Q: What surface does this binder cover? The target is the flagellar protein FlgN from Saccharospirillaceae: MQWSDEYEKALEQHLSELLSLGRQMLAALMEEYDALYQREPPSTEVIAQKATLAQKLATTQDAYVAHIKELGDTDLRAALEAQAPRLIPLLDDTKSMLQQCDRHNQINGRLLTRTHLKNQLFGRLLKSHLPEPTYSRGGQMTENSGATLGKA

The starting binder is: DDDDDDDDDDLVDLLRKFIIGQAFRQVEKLLRLVQLDDADPDEVRRILRLIVKILKTIASTPGDGRKEFLAILIAAYEVFIKKREKKKRPKP

Predicted starting complex, target first:
């Protein structure tokens, strides 16, 4: 199969969009990491950003899948080597970016779960509108106020 | 070097795994926060709406079995949201 210039350009656009969205997602994940590491709640803007980026990634994935479906059983990397080898670095960069996003998402999940920080974070976010967070008085914050791993 | 299973590095599989994995982790954490006793009803509603938005993104992502599971979960949380709205304290 010989690729048209239009086919190659559309594939490049889909890969570039996925890479751009992945970079934006990684930035949001790193912002979330910074807040969680400092035992602060992530902003509601960051939470909404991640949800919006995930929707855009899913939509762009659908367009990408529809586009490469025309290759049939042909392996995409082999087709790129034959028809558009200049796009191989873009494919690899996009894969690498998504792997970084997944790794950072796992790190953020462990930070939040390990320290029970989510109860404290949401209690603090709601503090201006609630009389007192009776449930979160479990002392999670006092145990984490010092060097948690350095203490008995 | 790589074995024959290296074909699993397909970009579509990476995307799907990340979108679904990230969304499940966010939903689990948000569900625990919604269970806090008598949190501000407006913040609880906002969190529940965000959960539903995330679940709808998962449901629209290709993959069998997960669609049905997520549709059931979304329906359960929409019922839960409506119960919270009916039972929210009229007091500030």
């Amino acid at each position: 199969m010989q690729w048209s210039d239009e086919y190659e350009k559309a594939l490049e656009q889909h890969l570039s969009e996925l890479l751009s969205l992945g970079r934006q997602m990684l930035a949001a994940l790193m912002e979330e990491y910074d807040a969680l590491y400092q035992r602060e709640p992530p902003s509601t803007e960051v939470i909404a950003q991640k949800a919006t980026l995930a929707q855009k990634l899913a939509t762009t994935q659908d367009a990408y899948v529809a586009h490469i479906k025309e290759l049939g059983d042909t392996d995409l990397r082999a087709a790129l080597e034959a028809q558009a080898p200049r796009l191989i670095p873009l494919l690899d960069d996009t894969k690498s970016m998504l792997q970084q996003c997944d790794r950072h998402n796992q790190i953020n999940g462990r930070l939040l779960t390990r320290t029970h920080l989510k109860n404290q974070l949401f209690g603090r976010l709601l503090k201006s509108h609630l009389p007192e967070p009776t449930y979160s008085r479990g002392g999670q914050m006092t145990e984490n106020s010092g060097a948690t791993l350095g203490k008995a | 070097d790589d074995d024959d299973d290296d074909d699993d590095d397909d970009l579509v599989d990476l995307l799907r795994k990340f979108i679904i994995g990230q969304a499940f982790r966010q939903v689990e954490k948000l569900l625990r926060l919604v269970q806090l006793d008598d949190a501000d009803p407006d913040e609880v509603r906002r969190i529940l709406r965000l959960i539903v938005k995330i679940l709808k993104t998962i449901a629209s992502t290709p993959g069998d079995g997960r669609k049905e599971f997520l549709a059931i979960l979304i329906a359960a949380y929409e019922v839960f949201i409506k119960k919270r709205e009916k039972k929210k304290r009229p007091k500030p």

A: Its first helix lies along FlgN's helices, from a greasy patch around target Tyr64 and Leu91, past Met25 and Asp102, toward Leu112. Its second helix touches target Ile47 and Ala51. All structures and outcomes here are computed by a model, not measured.

Q: The first mutant combines Leu11Ile, Val12Ser, Arg25Tyr and Glu43Leu. Leu11 and Val12 sit on the patch at target Tyr64, Arg25 grazes target Asn105, and Glu43 has no steady partner. How does binding shift, if at all?

A: It is predicted to shift downward, and the model cannot place the binder reliably. Reshaping one hydrophobic contact and making its neighbor polar may loosen that patch.

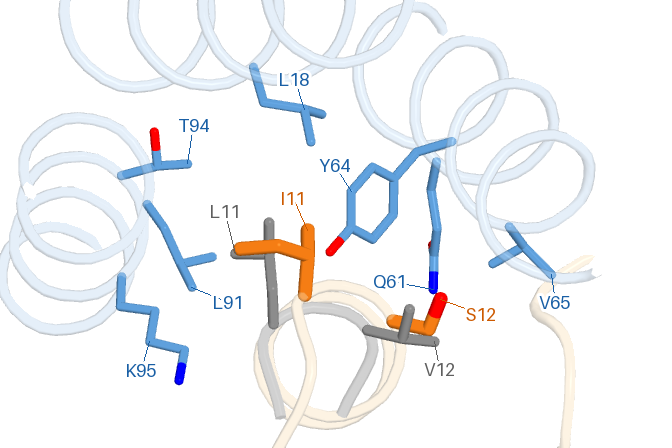
Leu11Ile and Val12Ser overlaid on the earlier pose near target Tyr64 and Leu91, with old side chains gray, new ones orange and target residues blue. In every panel, a dashed line is a polar contact in that particular model; the text goes by what most predictions agree on, which may be fewer bonds.

Q: Next are Asp10Glu, Leu14Val, Arg32Gln and Lys53Tyr. Asp10 and Leu14 touch target Lys95, Arg32 meets target Lys118, and Lys53 hydrogen-bonds to target Thr52. Is this a gain in affinity?

A: No, predicted affinity falls. With no dependable pose, the contacts cannot explain why.

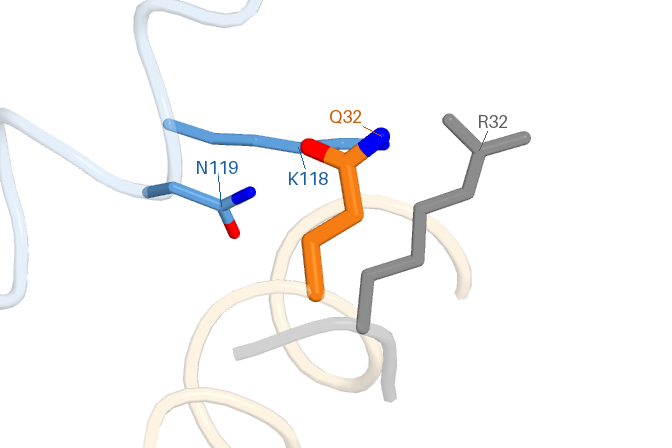
Arg32Gln overlaid on the earlier pose beside target Lys118 and Asn119.

Q: What about Leu14Val with Gly21Arg? Leu14 rests on target Lys95 and Gln99, while Gly21 just brushes target Asn105. Is this a weaker or stronger partner?

A: Stronger, the model suggests, and it becomes the current lead. The pose shifts, Val14 adds target Leu98, and Arg21 forms a salt bridge with target Asp102 and a backbone hydrogen bond with Asn105. Placing a positive charge beside that acid plausibly helps, though neither mutation is tested alone.

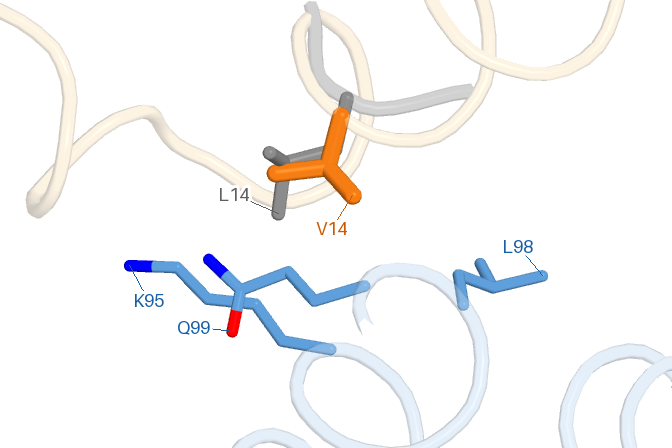
Leu14Val beside target Lys95, Leu98 and Gln99.

Q: Now take Val12Pro, Leu15Thr, Leu33Met and Leu50Ile. Val12 touches target Tyr64 and Val65; Leu15, target Leu18, Leu57, Gln61 and Leu98; Leu33, faintly, target Thr44 and Ile47; and Leu50, target Ala51. Does this undermine the current lead?

A: No, it builds on it in the prediction, and all four carry forward. Pro12 keeps its packing and gains a backbone hydrogen bond with target Gln61, while Thr15 retains only Gln61 and Leu98. Met33 and Ile50 both settle against target Ile47. Better burial there may contribute, and proline is well suited to a helix's first turn.

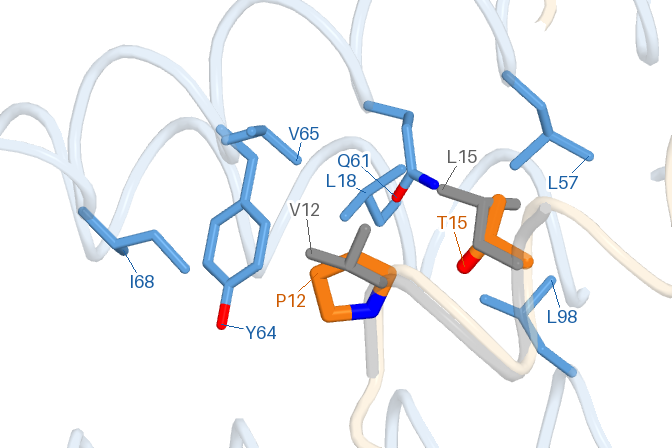
Val12Pro and Leu15Thr near target Gln61, Tyr64, Val65 and Leu98.

Q: Consider Arg16Pro with Arg25Tyr. Arg16 skims target Gln61, and Arg25 lies against target Asn105 and Gly109. Improvement or regression?

A: A large predicted regression, with no trustworthy pose. Proline this far into the helix probably disrupts it, but Tyr25 has also appeared in an earlier losing mutant.

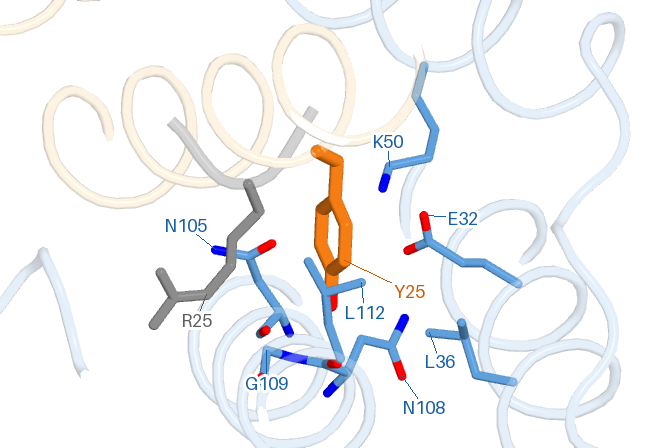
Arg25Tyr overlaid on the earlier pose near target Asn105, Gly109 and Leu112.

Q: Leu11 nestles among target Tyr64, Leu91, Thr94 and Lys95. Gln26 touches target Lys50 and hydrogen-bonds to the backbone of target Ile47. Which way do Leu11Met and Gln26His move binding?

A: Sharply downward, as modelled, leaving the pose uncertain. The patch may need leucine's branched shape, or histidine may fit poorly at 26.

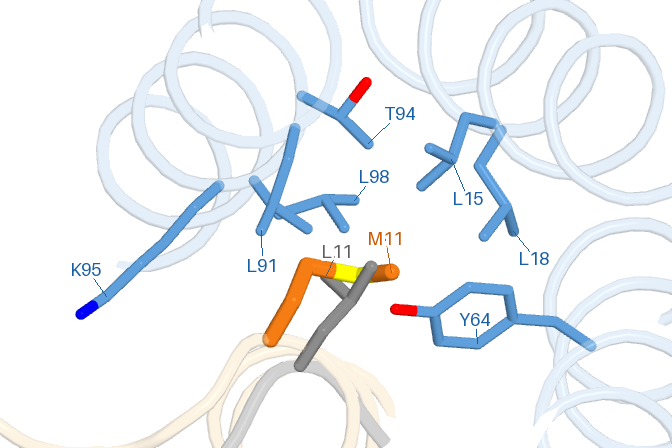
Leu11Met among target Tyr64, Leu91, Thr94 and Lys95.

Q: Then come Asp3Gln, Leu11Tyr, Arg16Leu and Arg32Ala. Asp3 is free, Leu11 fills its patch, Arg16 grazes target Gln61, and Arg32 leans on target Thr115. Does affinity gain?

A: No, computed affinity drops steeply, and no reliable pose emerges. Tyrosine may be too bulky at 11, while alanine gives up the reach of Arg32.

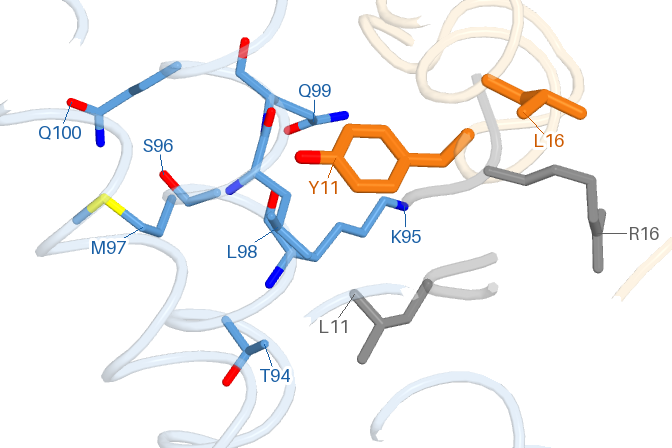
Leu11Tyr and Arg16Leu overlaid on the earlier pose near target Thr94, Lys95 and Leu98.

Q: Phe24 has no steady target contact, and Met33 rests on target Ile47. Do Phe24Val and Met33Leu make a weaker or stronger partner?

A: Apparently neither, by the prediction, so the current lead stays. Val24 is also free, and Leu33 only grazes target Ile47, suggesting that methionine's closer contact matters little.

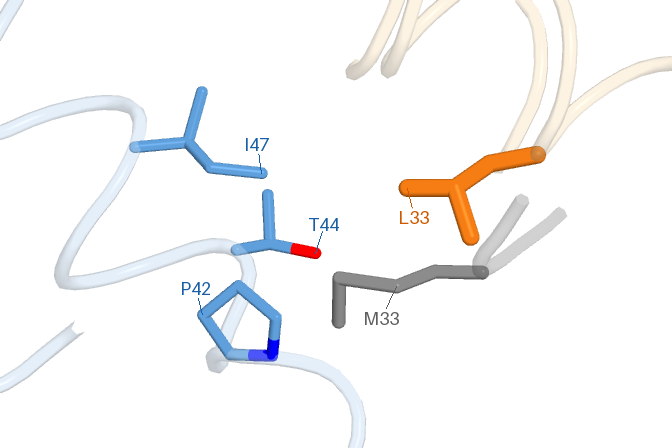
Met33Leu near target Pro42, Thr44 and Ile47.

Q: Next are Gln22Leu and Lys29Leu. Gln22 touches target Lys50 and Asn105. Lys29 touches target Leu112 and pairs with target Glu32, but sits near the positive Lys50. Do these undercut the current lead?

A: No, predicted binding improves, and both are kept. Leu22 adds target Met25, while Leu29 contacts target Pro42, Ile47 and Leu112. Extra hydrophobic burial and relief from charge repulsion seem to outweigh the lost salt bridge.

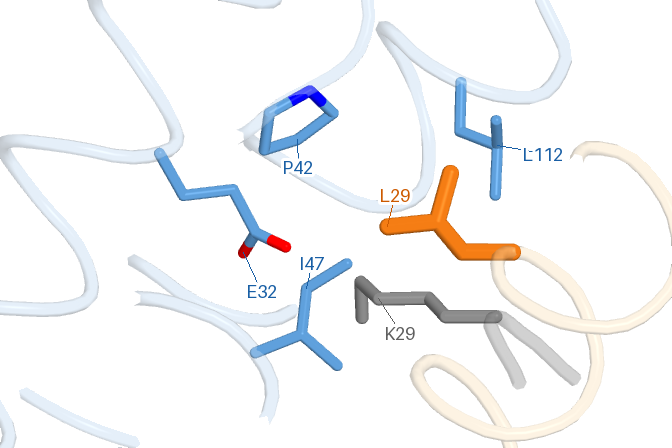
Lys29Leu near target Glu32, Pro42, Ile47 and Leu112, with the old binder overlaid on the new pose.

Q: How about Asp7Trp, Phe18Arg, Arg21Leu and Asp38Asn? Asp7 has a backbone hydrogen bond with target Lys95, Phe18 sits among target Met25, Leu29, Leu57 and Cys101, Arg21 pairs with target Asp102, and Asp38 touches target Pro41. Improvement or regression?

A: A severe computed regression, without a credible pose. Putting a charge in a greasy pocket while removing a salt bridge is probably costly.

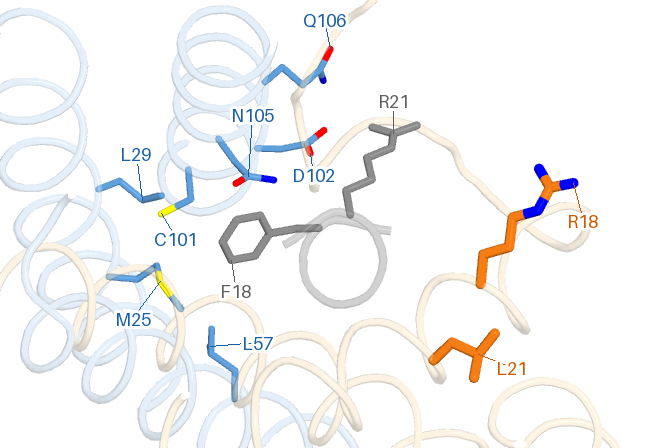
Phe18Arg and Arg21Leu overlaid on the earlier pose near target Met25, Leu29 and Asp102.

Q: Take Asp8Leu, Leu29Arg, Asp37Ala and Ile47Leu. Asp8 brushes target Lys95, Leu29 touches target Pro42, Ile47 and Leu112, Asp37 is free, and the binder's Ile47 meets target Ile47 and Ala48. How does binding respond?

A: It moves downward in the model. Arg29 pairs with target Glu32 but loses target Ile47 and approaches Lys50, likely reviving the repulsion lysine had here. Binder Leu47 also trades its partners for target Thr44.

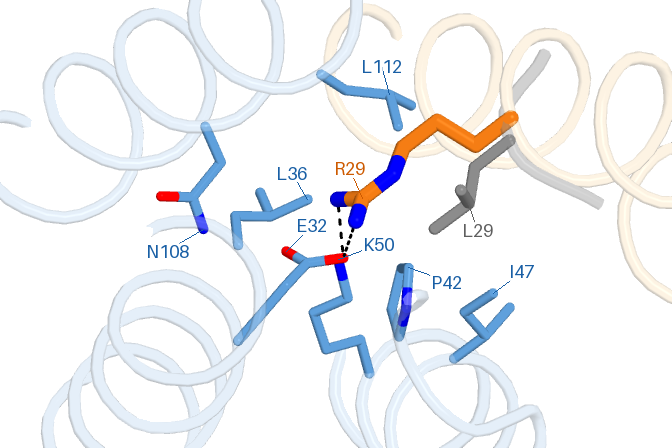
Leu29Arg near target Glu32, Pro42, Lys50 and Leu112.

Q: With Asp7 bonded to target Lys95 and Phe18 in its pocket, are Asp7Glu and Phe18Leu a gain in affinity?

A: No, expected affinity declines. The pose shifts and Glu7 loses the hydrogen bond. Leu18 touches target Leu98, Cys101 and Asp102 but misses Met25, Leu29 and Leu57, so it seems too small for the pocket.

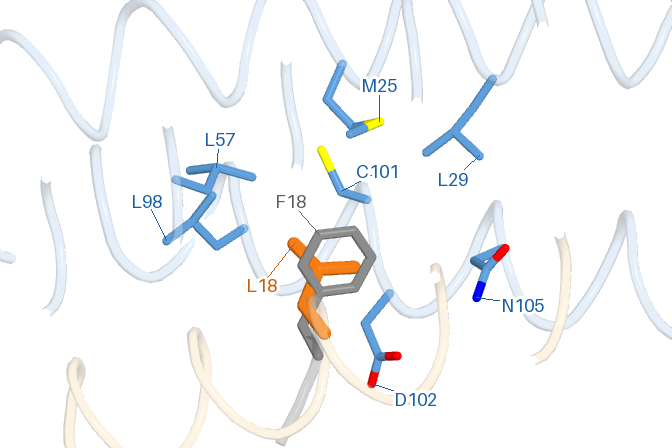
Phe18Leu near target Met25, Leu29, Leu98 and Cys101.

Q: Leu36 lies on target Leu121, and Ser60 has no steady partner. Do Leu36Tyr and Ser60Gln give a weaker or stronger binder?

A: Neither, the prediction indicates, and they are not adopted. Tyr36 moves to target Leu117 and Gln60 stays free. One contact at the rim appears to replace another.

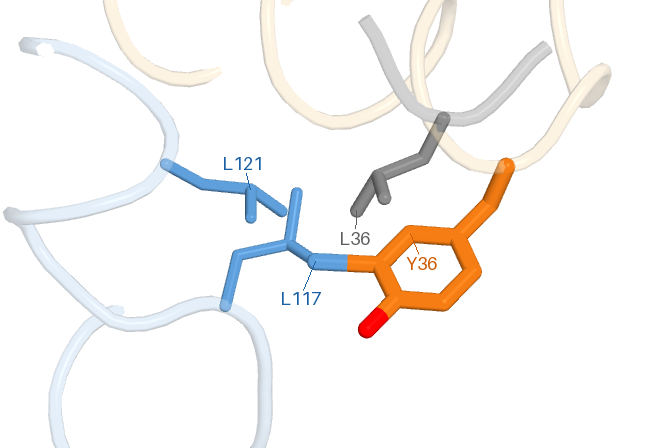
Leu36Tyr beside target Leu117 and Leu121, with the old binder overlaid on the new pose.

Q: Now Pro12Phe, Phe18Ile, Ile19Leu and Leu36Phe. Pro12 touches target Tyr64 and Val65, Phe18 fills its pocket, Ile19 covers target Leu57 and Ala58, and Leu36 meets target Leu121. Is the current lead undermined?

A: Yes, heavily, according to the model. Phe12 loses target Tyr64, Ile18 reaches only target Leu98 and Asp102, and Phe36 barely meets target Asn119, although Leu19 adds target Ala54. An underfilled pocket is again a likely contributor.

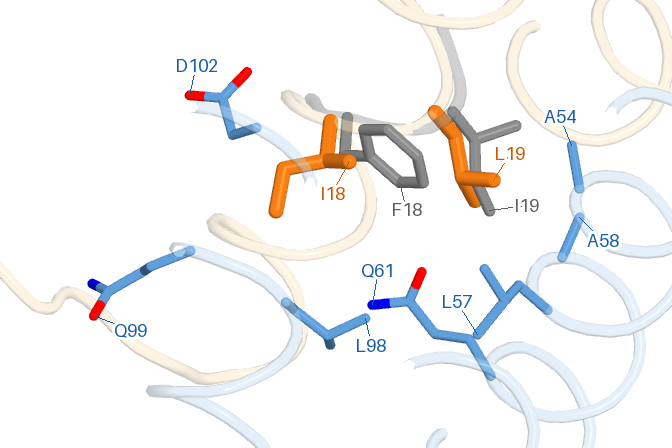
Phe18Ile and Ile19Leu near target Leu57, Ala58, Leu98 and Asp102.

Q: What of Asp13Ala, Gln26Glu, Leu36Trp and Lys53Asn? Asp13 is free, Gln26 contacts target Ile47 and Lys50, Leu36 touches target Leu121, and Lys53 skims target Gln55. Improvement or regression?

A: Neither; predicted binding is on par, and the current lead stands. In a shifted pose, Glu26 forms a salt bridge with target Lys50 and Trp36 meets target His116 and Asn119. Losing the binder's Asp7 hydrogen bond may offset any benefit.

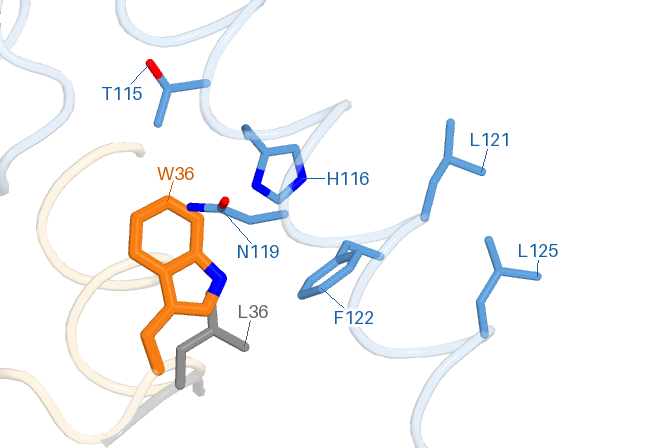
Leu36Trp near target His116, Asn119 and Leu121.

Q: Another mutant joins Asp8Glu, Phe18Leu, Leu36Met and Asp37Glu. Asp8 grazes target Lys95, Phe18 reaches target Met25, Leu29 and Leu57, Leu36 touches target Leu121, and Asp37 is free. Does binding shift?

A: Downward, the model predicts. Glu8, Met36 and Glu37 find no steady partners, and Leu18 again misses those three pocket residues. The same loss with different companions strengthens the case for phenylalanine.

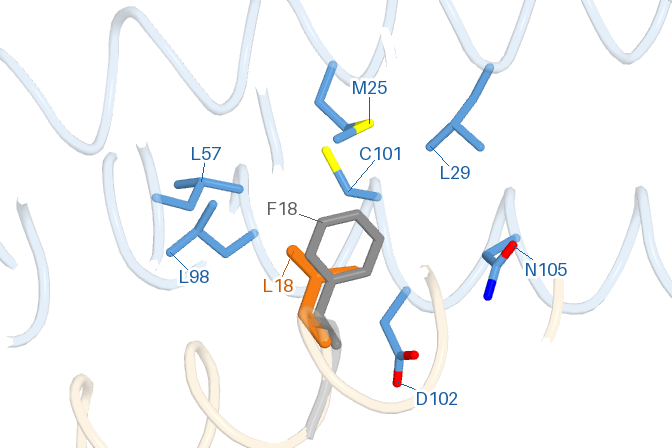
Phe18Leu near target Met25, Leu29, Leu57 and Cys101.

Q: Consider Gln26Ser, Asp37Gln, Ser60Gln and Lys67Ala. Gln26 bonds to the backbone of target Ile47 and leans on Lys50; the others have no steady contact. Is there an affinity gain?

A: Yes, predicted affinity improves, making this the current lead. Ser26 hydrogen-bonds to target Lys50, Gln60 brushes target Asp62, and binder Leu36 picks up target Lys118. A small polar group may suit position 26, but the credit cannot be separated.

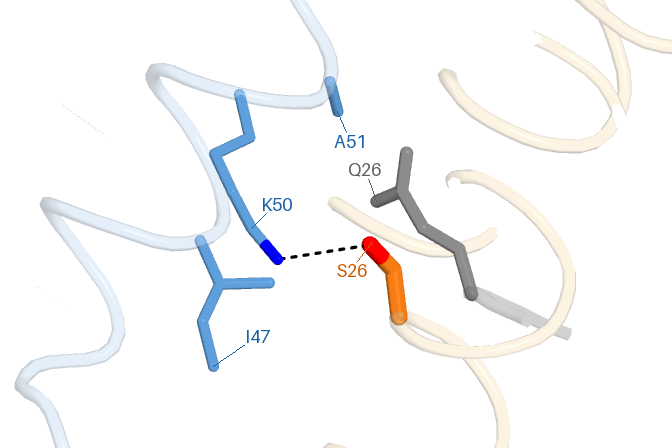
Gln26Ser beside target Ile47, Lys50 and Ala51.

Q: Ile50 rests on target Ala51, which Ile51 only grazes. Do Ile50Phe and Ile51Val make a weaker or stronger partner?

A: Much weaker, as computed. Phe50 adds target Thr52 and Gln55, and Val51 still grazes Ala51. However, binder Arg32 loses its hydrogen bonds to target Leu112 and Thr115, and binder Leu31 leaves target Phe122. The bulky ring may pry the binder away from those distant contacts.

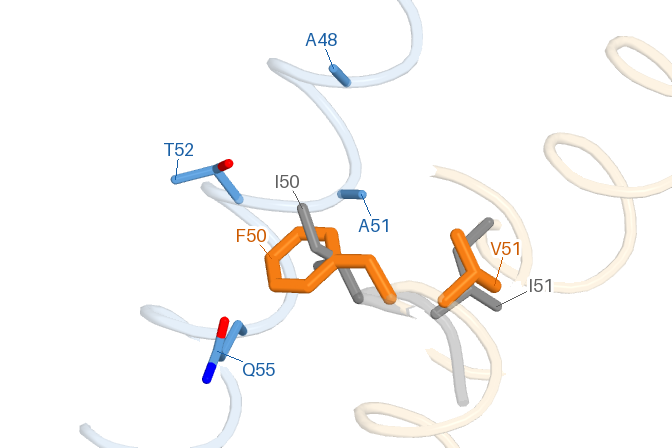
Ile50Phe and Ile51Val near target Ala51, Thr52 and Gln55.

Q: Which design is best overall?

A: The lead that gained Gln26Ser and its companions. It has a confidently modelled interface and far better predicted binding than the start: DDDDDDDDDDLPDVTRKFIIRLAFRSVELLLRMVQLQDADPDEVRRILRIIVKILKTIAQTPGDGRAEFLAILIAAYEVFIKKREKKKRPKP

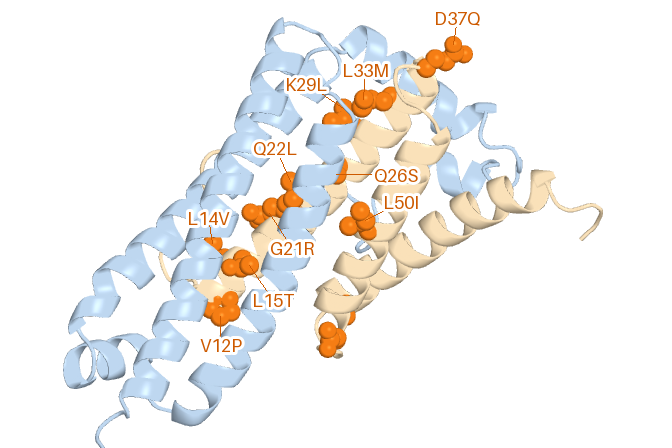
The final complex, with the target pale blue, the binder pale orange and side chains that differ from the start as orange spheres.

Q: What does this target want from a binder?

A: The predictions favor a helix with a hydrophobic face: Leu11 and Pro12 at target Tyr64, Phe18 reaching target Met25 and Leu29, Ile19 on target Leu57, Leu22 beside target Met25, and Leu29 against target Ile47 and Leu112. Compact Val14 and Thr15 flank target Leu98. Polar partners complete it: Arg21 for target Asp102, Ser26 for target Lys50, and Arg32 for target Thr115. Position 36 tolerates large aromatics.

They disfavor replacing Leu11, a smaller or charged side chain at 18, a positive charge at 29, proline within the helix and a bulky ring at 50. Since these mutations all come in groups, each preference remains an inference.